The target was phosphomevalonate dehydratase, or possibly a single domain of that enzyme. Its binding site was a patch of loops mixing charged and hydrophobic side chains, and the binder was a nanobody (VHH).

Target sequence: MNVQVIVKGKTKGALLVSRNPINFLGGIDKKTGLVRDENHDLFGKSIANKILVFPFGVGSSVGAYTIYSLKYNKRAPLAMICLKADITTASGCAISNIPLVVVPKRDYESLKDGSKVSLDAIKGNIL

Starting nanobody: EVQLVESGGGLVQAGGSLRLSCAASGSTVRNRRVGWYRQAPGKQRVVVASIRTDGSIRYSNSVKGRFTISRDNAKNTVYLQMNSLKPEDTAVYYCWLIDEGGTLYWGQGTQVTVSS

Structure prediction before any mutation:
């Protein structure tokens, strides 16, 4: 599928899919990558070394520093796939060199949890 | 080191009851976010009950009215009383705790099997 590239990069990995927004500051433990929001469908799962699929980020712009801390701690996602690139997610991915792409809703809905994909956020495709 | 040890699981007939216990060490259960989640084979984990930092309690709709979460601060233990058990309640049940620093812990789980 063709994608809009927000932060360039290439990676390959398993999808971790949520249909719910992510609050990076409040909902992610920056030291472990665990989702600690007990009301989120990813609660207790780690986002580390996954291609993270979610609609958009919510919460404080300080969440960009949470994304940077995840990268520093080697607990960041390999890449992110979103419906839209909110400022916090985009800024955090840019300063952390985490590939970020935006996909249309139809393509977003076709992404299956656990599937292994190749993301080319230079040419703008997912295989 | 925060450790959580679940107990009280087992085999029970539909309509029966079980009480799960979660003994905590390395953190208090008082004033912490604590709860239970369950995971059946091949299914996503589901949070079934939680106590929030303000003391308020939340249940999933599938267990409301049948399950009761509580804690005993003196024994540093969290409980889940499970009544009117159904076969769909069959799962491994995990106690979880978020410590003062915001780190999530859970135990090894206890199996609950509800026969029809």
């Amino acid at each position: 599928m063709n994608v809009q590239v927000i932060v360039k990069g290439k990676t390959k990995g398993a999808l971790l899919v949520s249909r719910n927004p992510i609050n990076f500051l409040g909902g992610i433990d920056k030291k472990t990558g665990l989702v600690r929001d007990e009301n989120h469908d990813l609660f207790g799962k780690s986002i580390a070394n996954k291609i993270l699929v979610f609609p958009f980020g919510v919460g404080s712009s300080v969440g960009a520093y949470t994304i940077y801390s995840l990268k520093y701690n080697k607990r960041a996602p390999l890449a992110m796939i979103c419906l839209k690139a909110d400022i916090t997610t985009a800024s955090g991915c840019a300063i952390s060199n985490i590939p970020l792409v935006v996909v249309p809703k139809r393509d977003y809905e076709s992404l299956k949890d656990g599937s292994k994909v190749s993301l080319d956020a230079i040419k703008g495709n997912i295989l | 080191e925060v450790q959580l040890v679940e107990s009280g699981g087992g085999l029970v007939q539909a309509g029966g009851s079980l009480r799960l216990s979660c003994a905590a060490s390395g953190s208090t259960v008082r004033n912490r976010r604590v709860g239970w989640y369950r995971q059946a084979p091949g299914k996503q984990r589901v949070v079934v009950a939680s106590i929030r930092t303000d003391g308020s309690i939340r249940y999933s709709n599938s267990v409301k009215g049948r399950f009761t979460i509580s804690r005993d601060n003196a024994k540093n233990t969290v409980y889940l009383q499970m009544n009117s058990l159904k076969p769909e309640d069959t799962a491994v049940y995990y106690c979880w705790l978020i410590d003062e620093g915001g780190t999530l812990y859970w135990g090894q789980g206890t199996q609950v099997t509800v026969s029809s």

Residues are numbered sequentially along each chain, not by an antibody convention. All structures were computed, and every verdict on binding was a prediction drawn from a modelled interface, with nothing measured.

The site comprised target residues Asp29, Leu34, Val35, Arg36, Glu38, Asn39, Phe43 and Gly44. The starting nanobody met it with its three variable loops, CDR1, CDR2 and CDR3, and with framework residues Arg45, Val47 and Trp106. Each trial made a substitution in the best design so far and was judged against that design.

Predicted affinity following R33T, in CDR1, turned out lower. The binder's Arg33 had formed a salt bridge with target Glu38 and a hydrogen bond to the backbone of target Arg36. With threonine there, the complex could not be modelled with confidence. A short, neutral side chain presumably could not replace arginine's reach and charge, and the starting design was kept.

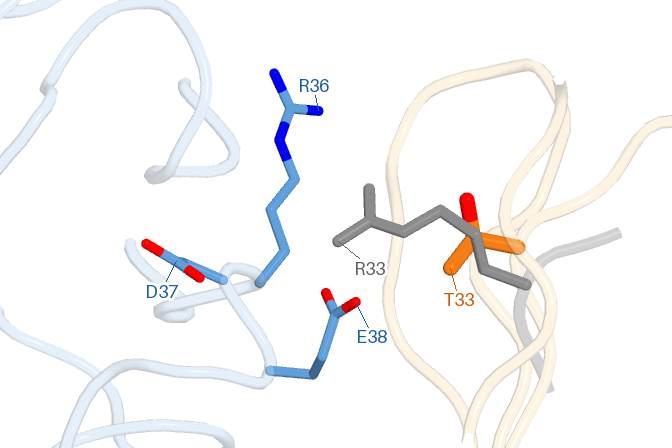
R33T near target Arg36, Asp37 and Glu38, with the old side chain in gray, the new one in orange and target residues in blue. These views use one predicted model apiece and draw its polar contacts as dashes; the text counts only contacts that most of the models share.

With S50T, in CDR2, the nanobody was predicted to bind more tightly. Its Ser50 had made no consistent contact, whereas Thr50 rested against target Glu38. Threonine keeps serine's hydroxyl and adds a methyl group, which may have filled a small gap beside the glutamate. The gain came even though the binder's Arg33 lost its hydrogen bond to the backbone of target Arg36. S50T was carried forward.

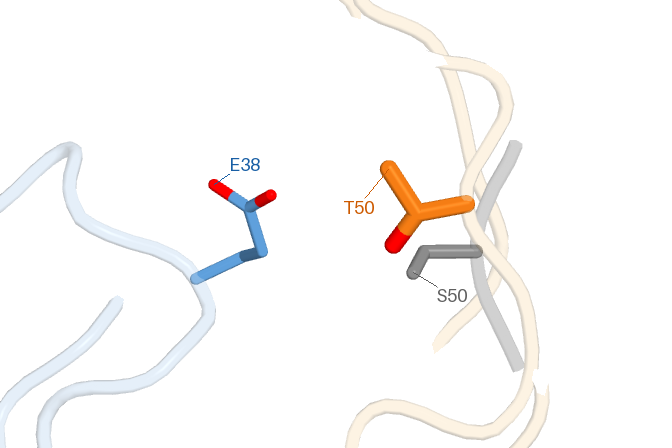
S50T beside target Glu38.

In silico, G102L, in CDR3, was expected to lower affinity sharply. The binder's Gly102 had hydrogen-bonded through its backbone to target Arg36, and the leucine variant had no reliable placement on the target. Glycine takes up little room and allows backbone angles that other residues resist, so leucine may have crowded or strained the loop. The substitution was dropped.

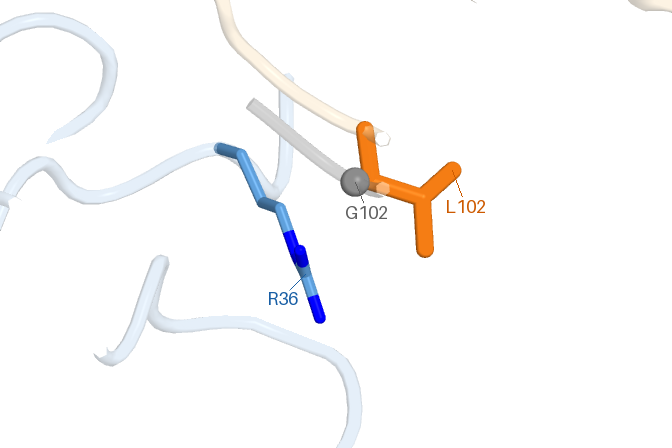
G102L beside target Arg36.

Computed affinity after T103Y, also in CDR3, came out lower. In the best design so far, Thr103 lay against target Asp29 and hydrogen-bonded to it. Tyrosine lost that bond but touched both Asp29 and Lys31 of the target, while the binder's Leu104 gained a backbone hydrogen bond to Asp29. New contacts therefore did not guarantee a better design, perhaps because the loop paid a price to accommodate the ring. Tyrosine was not kept.

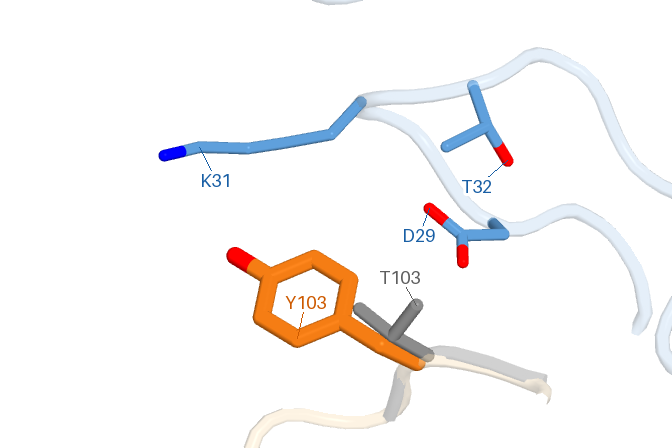
T103Y with target Asp29, Lys31 and Thr32.

As for G102K, the modelled nanobody bound far more loosely. Lysine preserved the backbone hydrogen bond to target Arg36 and also leaned against that residue, while the binder's Thr103 lost its hydrogen bond to target Asp29. Placing a positive charge beside an arginine may have added to the cost of giving up glycine's flexibility. Gly102 stayed.

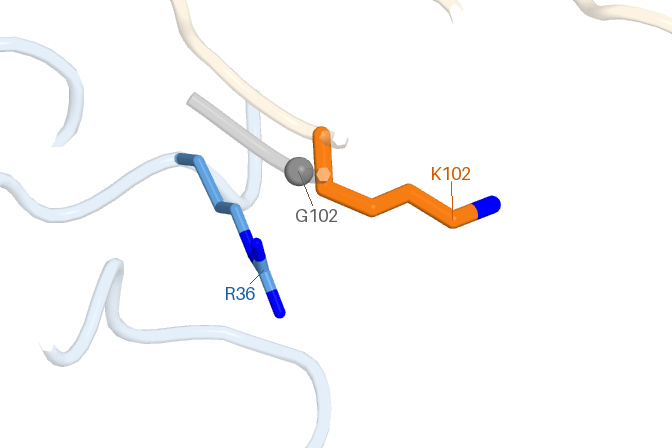
G102K beside target Arg36.

The calculations indicated that I98L, in CDR3, should lower affinity. Both isoleucine and leucine lay against target Arg36, but elsewhere the binder's Arg45 lost its contact with target Phe43, and its Thr103 lost the hydrogen bond to target Asp29. The two side chains are isomers that branch at different carbons, so a change of shape alone may have shifted how the nanobody sat. Isoleucine was retained.

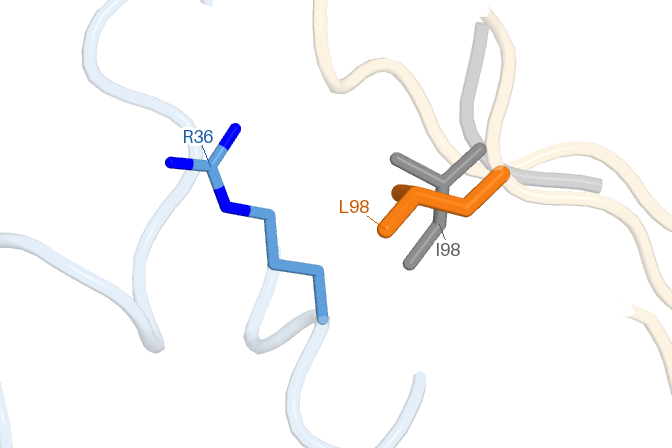
I98L beside target Arg36.

Affinity following G102S was predicted to be lower. The backbone hydrogen bond to target Arg36 survived, but again the binder's Arg45 came away from target Phe43 and its Thr103 no longer bonded to target Asp29. Serine is small and uncharged, so its rejection suggested that even a modest side chain disturbed this part of the loop.

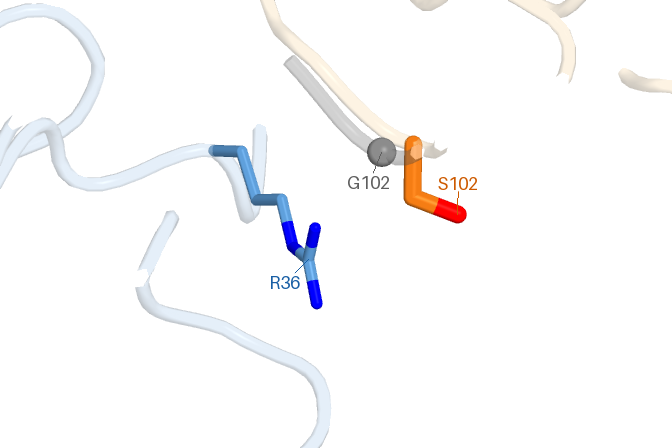
G102S beside target Arg36.

With R52T, in CDR2, the nanobody was expected to hold the target more loosely. In the best design so far, Arg52 formed a salt bridge with target Glu38. Threonine made no lasting contact, and the binder's Arg45 also lost its packing against target Phe43. Removing a positive partner for the glutamate was the likeliest cost, and Arg52 remained.

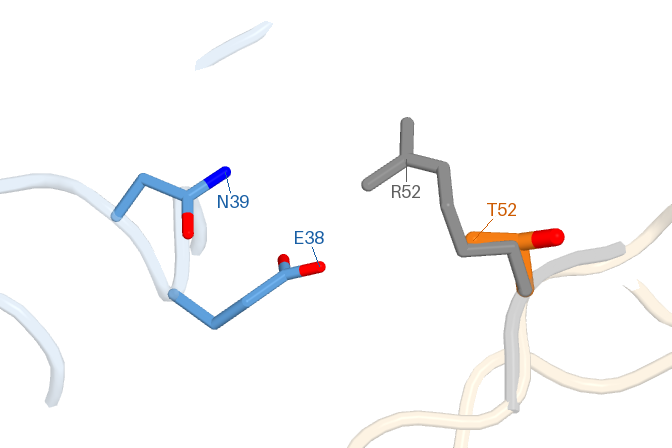
R52T with target Glu38 and Asn39.

In silico, R33V lowered affinity by a wide margin. It removed the salt bridge between the binder's Arg33 and target Glu38, and no trustworthy model of the complex emerged. Valine and threonine have similar shapes, one nonpolar and the other polar, and neither could stand in for arginine. The position appeared to need a long, positive side chain, and Arg33 was kept.

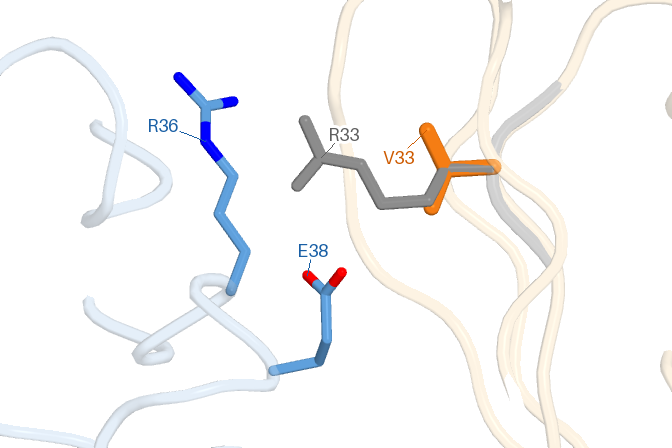
R33V, laid onto the earlier design's pose, with target Arg36 and Glu38.

Modelled affinity after G102D turned out far lower. An aspartate might have seemed a natural partner for target Arg36, to which the glycine backbone had bonded, but the variant could not be positioned with any certainty. Opposite charges help only if the backbone can bring them together, and here the need for glycine probably took precedence. The substitution was discarded.

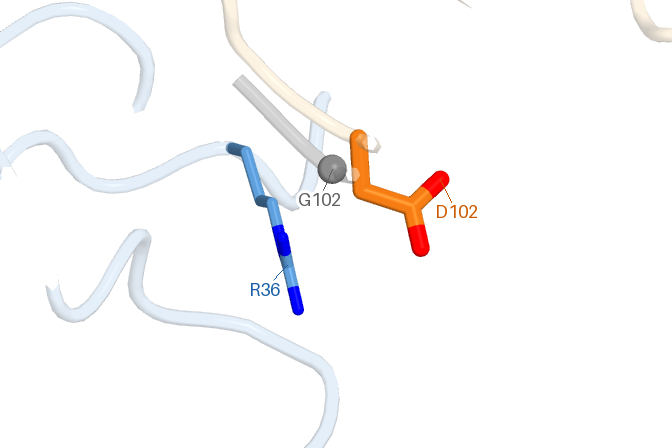
G102D beside target Arg36.

As for T103G, the nanobody was predicted to bind more tightly. Threonine's hydrogen bond and packing with target Asp29 gave way to a glancing touch, and the binder's Arg45 lost a hydrogen bond to the backbone of target Phe43. These contacts did not explain the gain. Possibly a further glycine let CDR3 settle into a more comfortable shape. T103G joined S50T in the best design so far.

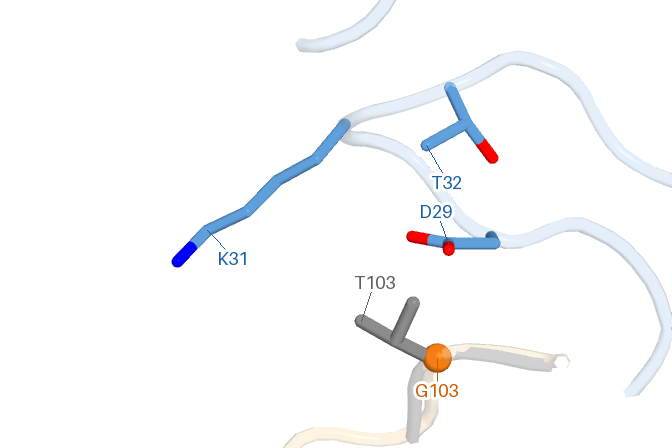
T103G with target Asp29, Lys31 and Thr32.

The computation suggested that G103N should greatly lower affinity. Glycine had only grazed target Asp29, and asparagine merely brushed target Asp29, Lys31 and Arg36. It seemed to cost the loop its freedom without giving a firm interaction in return. This agreed with glycine outperforming threonine, which had itself outperformed tyrosine, and Gly103 stayed.

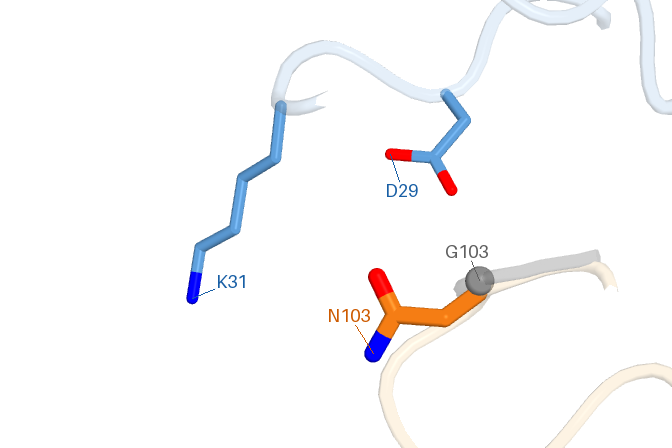
G103N with target Asp29 and Lys31.

Predicted affinity following G102L, now tried alongside Gly103, came out far lower. This time the complex could be modelled, with leucine keeping the backbone hydrogen bond to target Arg36 and adding side-chain contact with it. Nothing in those contacts accounted for the drop. The neighbouring glycine evidently did not make leucine acceptable, which again suggested a requirement of the loop itself, and Gly102 was retained.

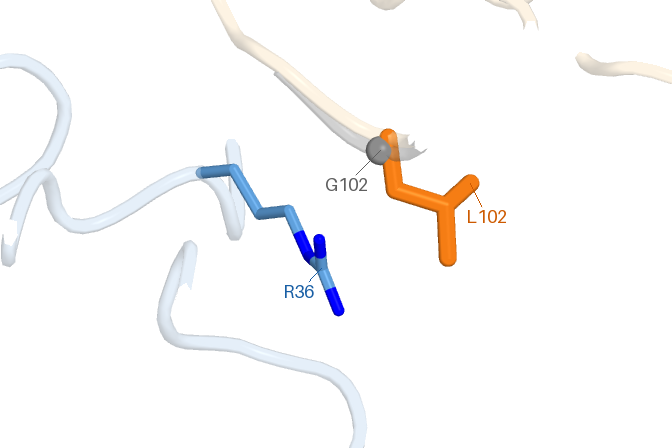
G102L shown with target Arg36.

With I98K, the nanobody was computed to bind much more loosely. Its Ile98 had rested against target Arg36, and the lysine variant yielded no dependable binding arrangement. Charge repulsion may have contributed, but uncharged leucine had also fallen short, so isoleucine's particular shape probably mattered too. Ile98 remained.

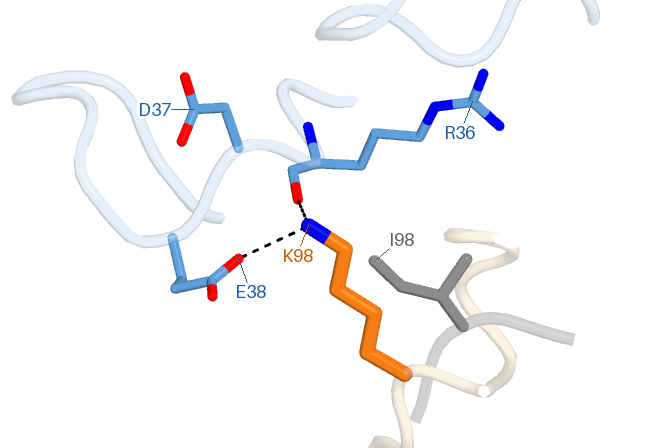
I98K with target Arg36, Asp37 and Glu38.

In silico, W96Y, in CDR3, reduced affinity. The binder's Trp96 had spanned target Glu38 and Phe43, whereas tyrosine reached only Phe43. The binder's Tyr37 gained contact with that phenylalanine, apparently without making up the difference. Tryptophan's larger, fused ring system seemed better suited to covering both target residues, and it was kept.

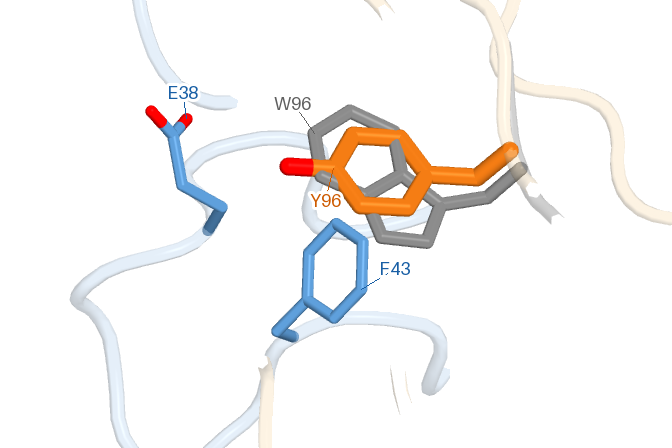
W96Y with target Glu38 and Phe43.

Affinity after R58Y, in CDR2, was predicted to be much lower. The binder's Arg58 had hydrogen-bonded to target Asn39 in the starting design but only skimmed it in the best design so far, and tyrosine found no stable contact. So faint a contact hardly explained so large a loss. Longer-range attraction to acidic target residues such as Glu38 was one possibility. Tyrosine was rejected.

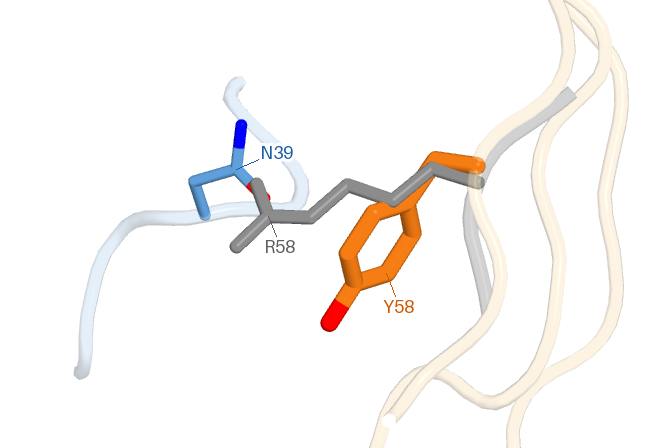
R58Y beside target Asn39.

As for R58L, the modelled nanobody bound more loosely. Leucine likewise gave up the light touch on target Asn39 and established nothing in its place. An aromatic and an aliphatic replacement had now both fared worse, consistent with a role for arginine's charge or reach, so Arg58 stayed.

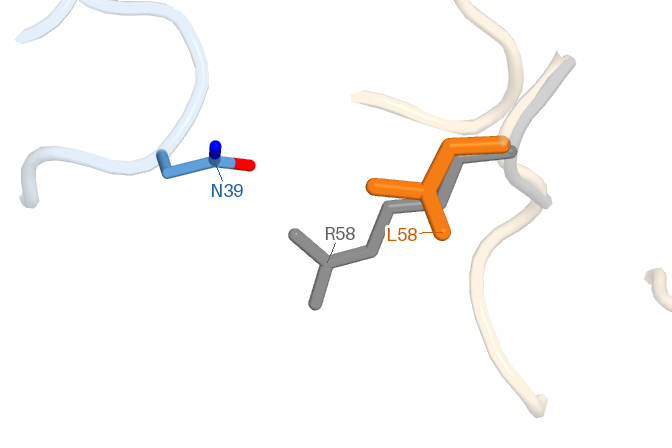
R58L beside target Asn39.

The overall best design carried S50T and T103G. It was predicted to bind far better than the starting nanobody, although confidence in its modelled interface was only moderate.

Final nanobody: EVQLVESGGGLVQAGGSLRLSCAASGSTVRNRRVGWYRQAPGKQRVVVATIRTDGSIRYSNSVKGRFTISRDNAKNTVYLQMNSLKPEDTAVYYCWLIDEGGGLYWGQGTQVTVSS

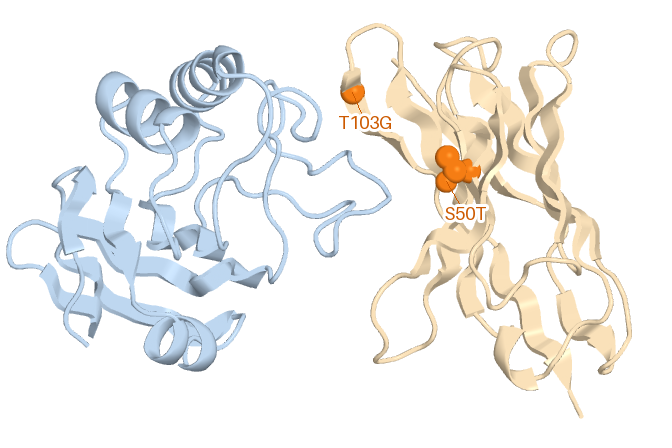
The whole final complex, with the target in pale blue, the binder in pale orange and the side chains that differ from the start as orange spheres.

Taken together, the predictions favored a binder organized around target Glu38, Arg36 and Phe43. At Glu38 they favored a salt bridge from the binder's Arg33, with close packing from Thr50 and the broad ring of Trp96. At Arg36 they favored the binder's beta-branched, hydrophobic Ile98 and a backbone hydrogen bond from Gly102. Target Phe43 was covered by the binder's Trp96, Arg45, Val47 and Leu104, while its Trp106 lay against target Leu34 and Gly44, although of this group only Trp96 was tested by substitution.

The predictions also favored glycine at binder positions 102 and 103, probably for the shape of CDR3, and arginine at 52 and 58, even though neither arginine held a firm contact in the final model. They argued against adding side chains at those glycines, replacing the arginines at 33, 52 or 58 with neutral residues, shrinking the ring at 96, or altering the branching or charge at 98.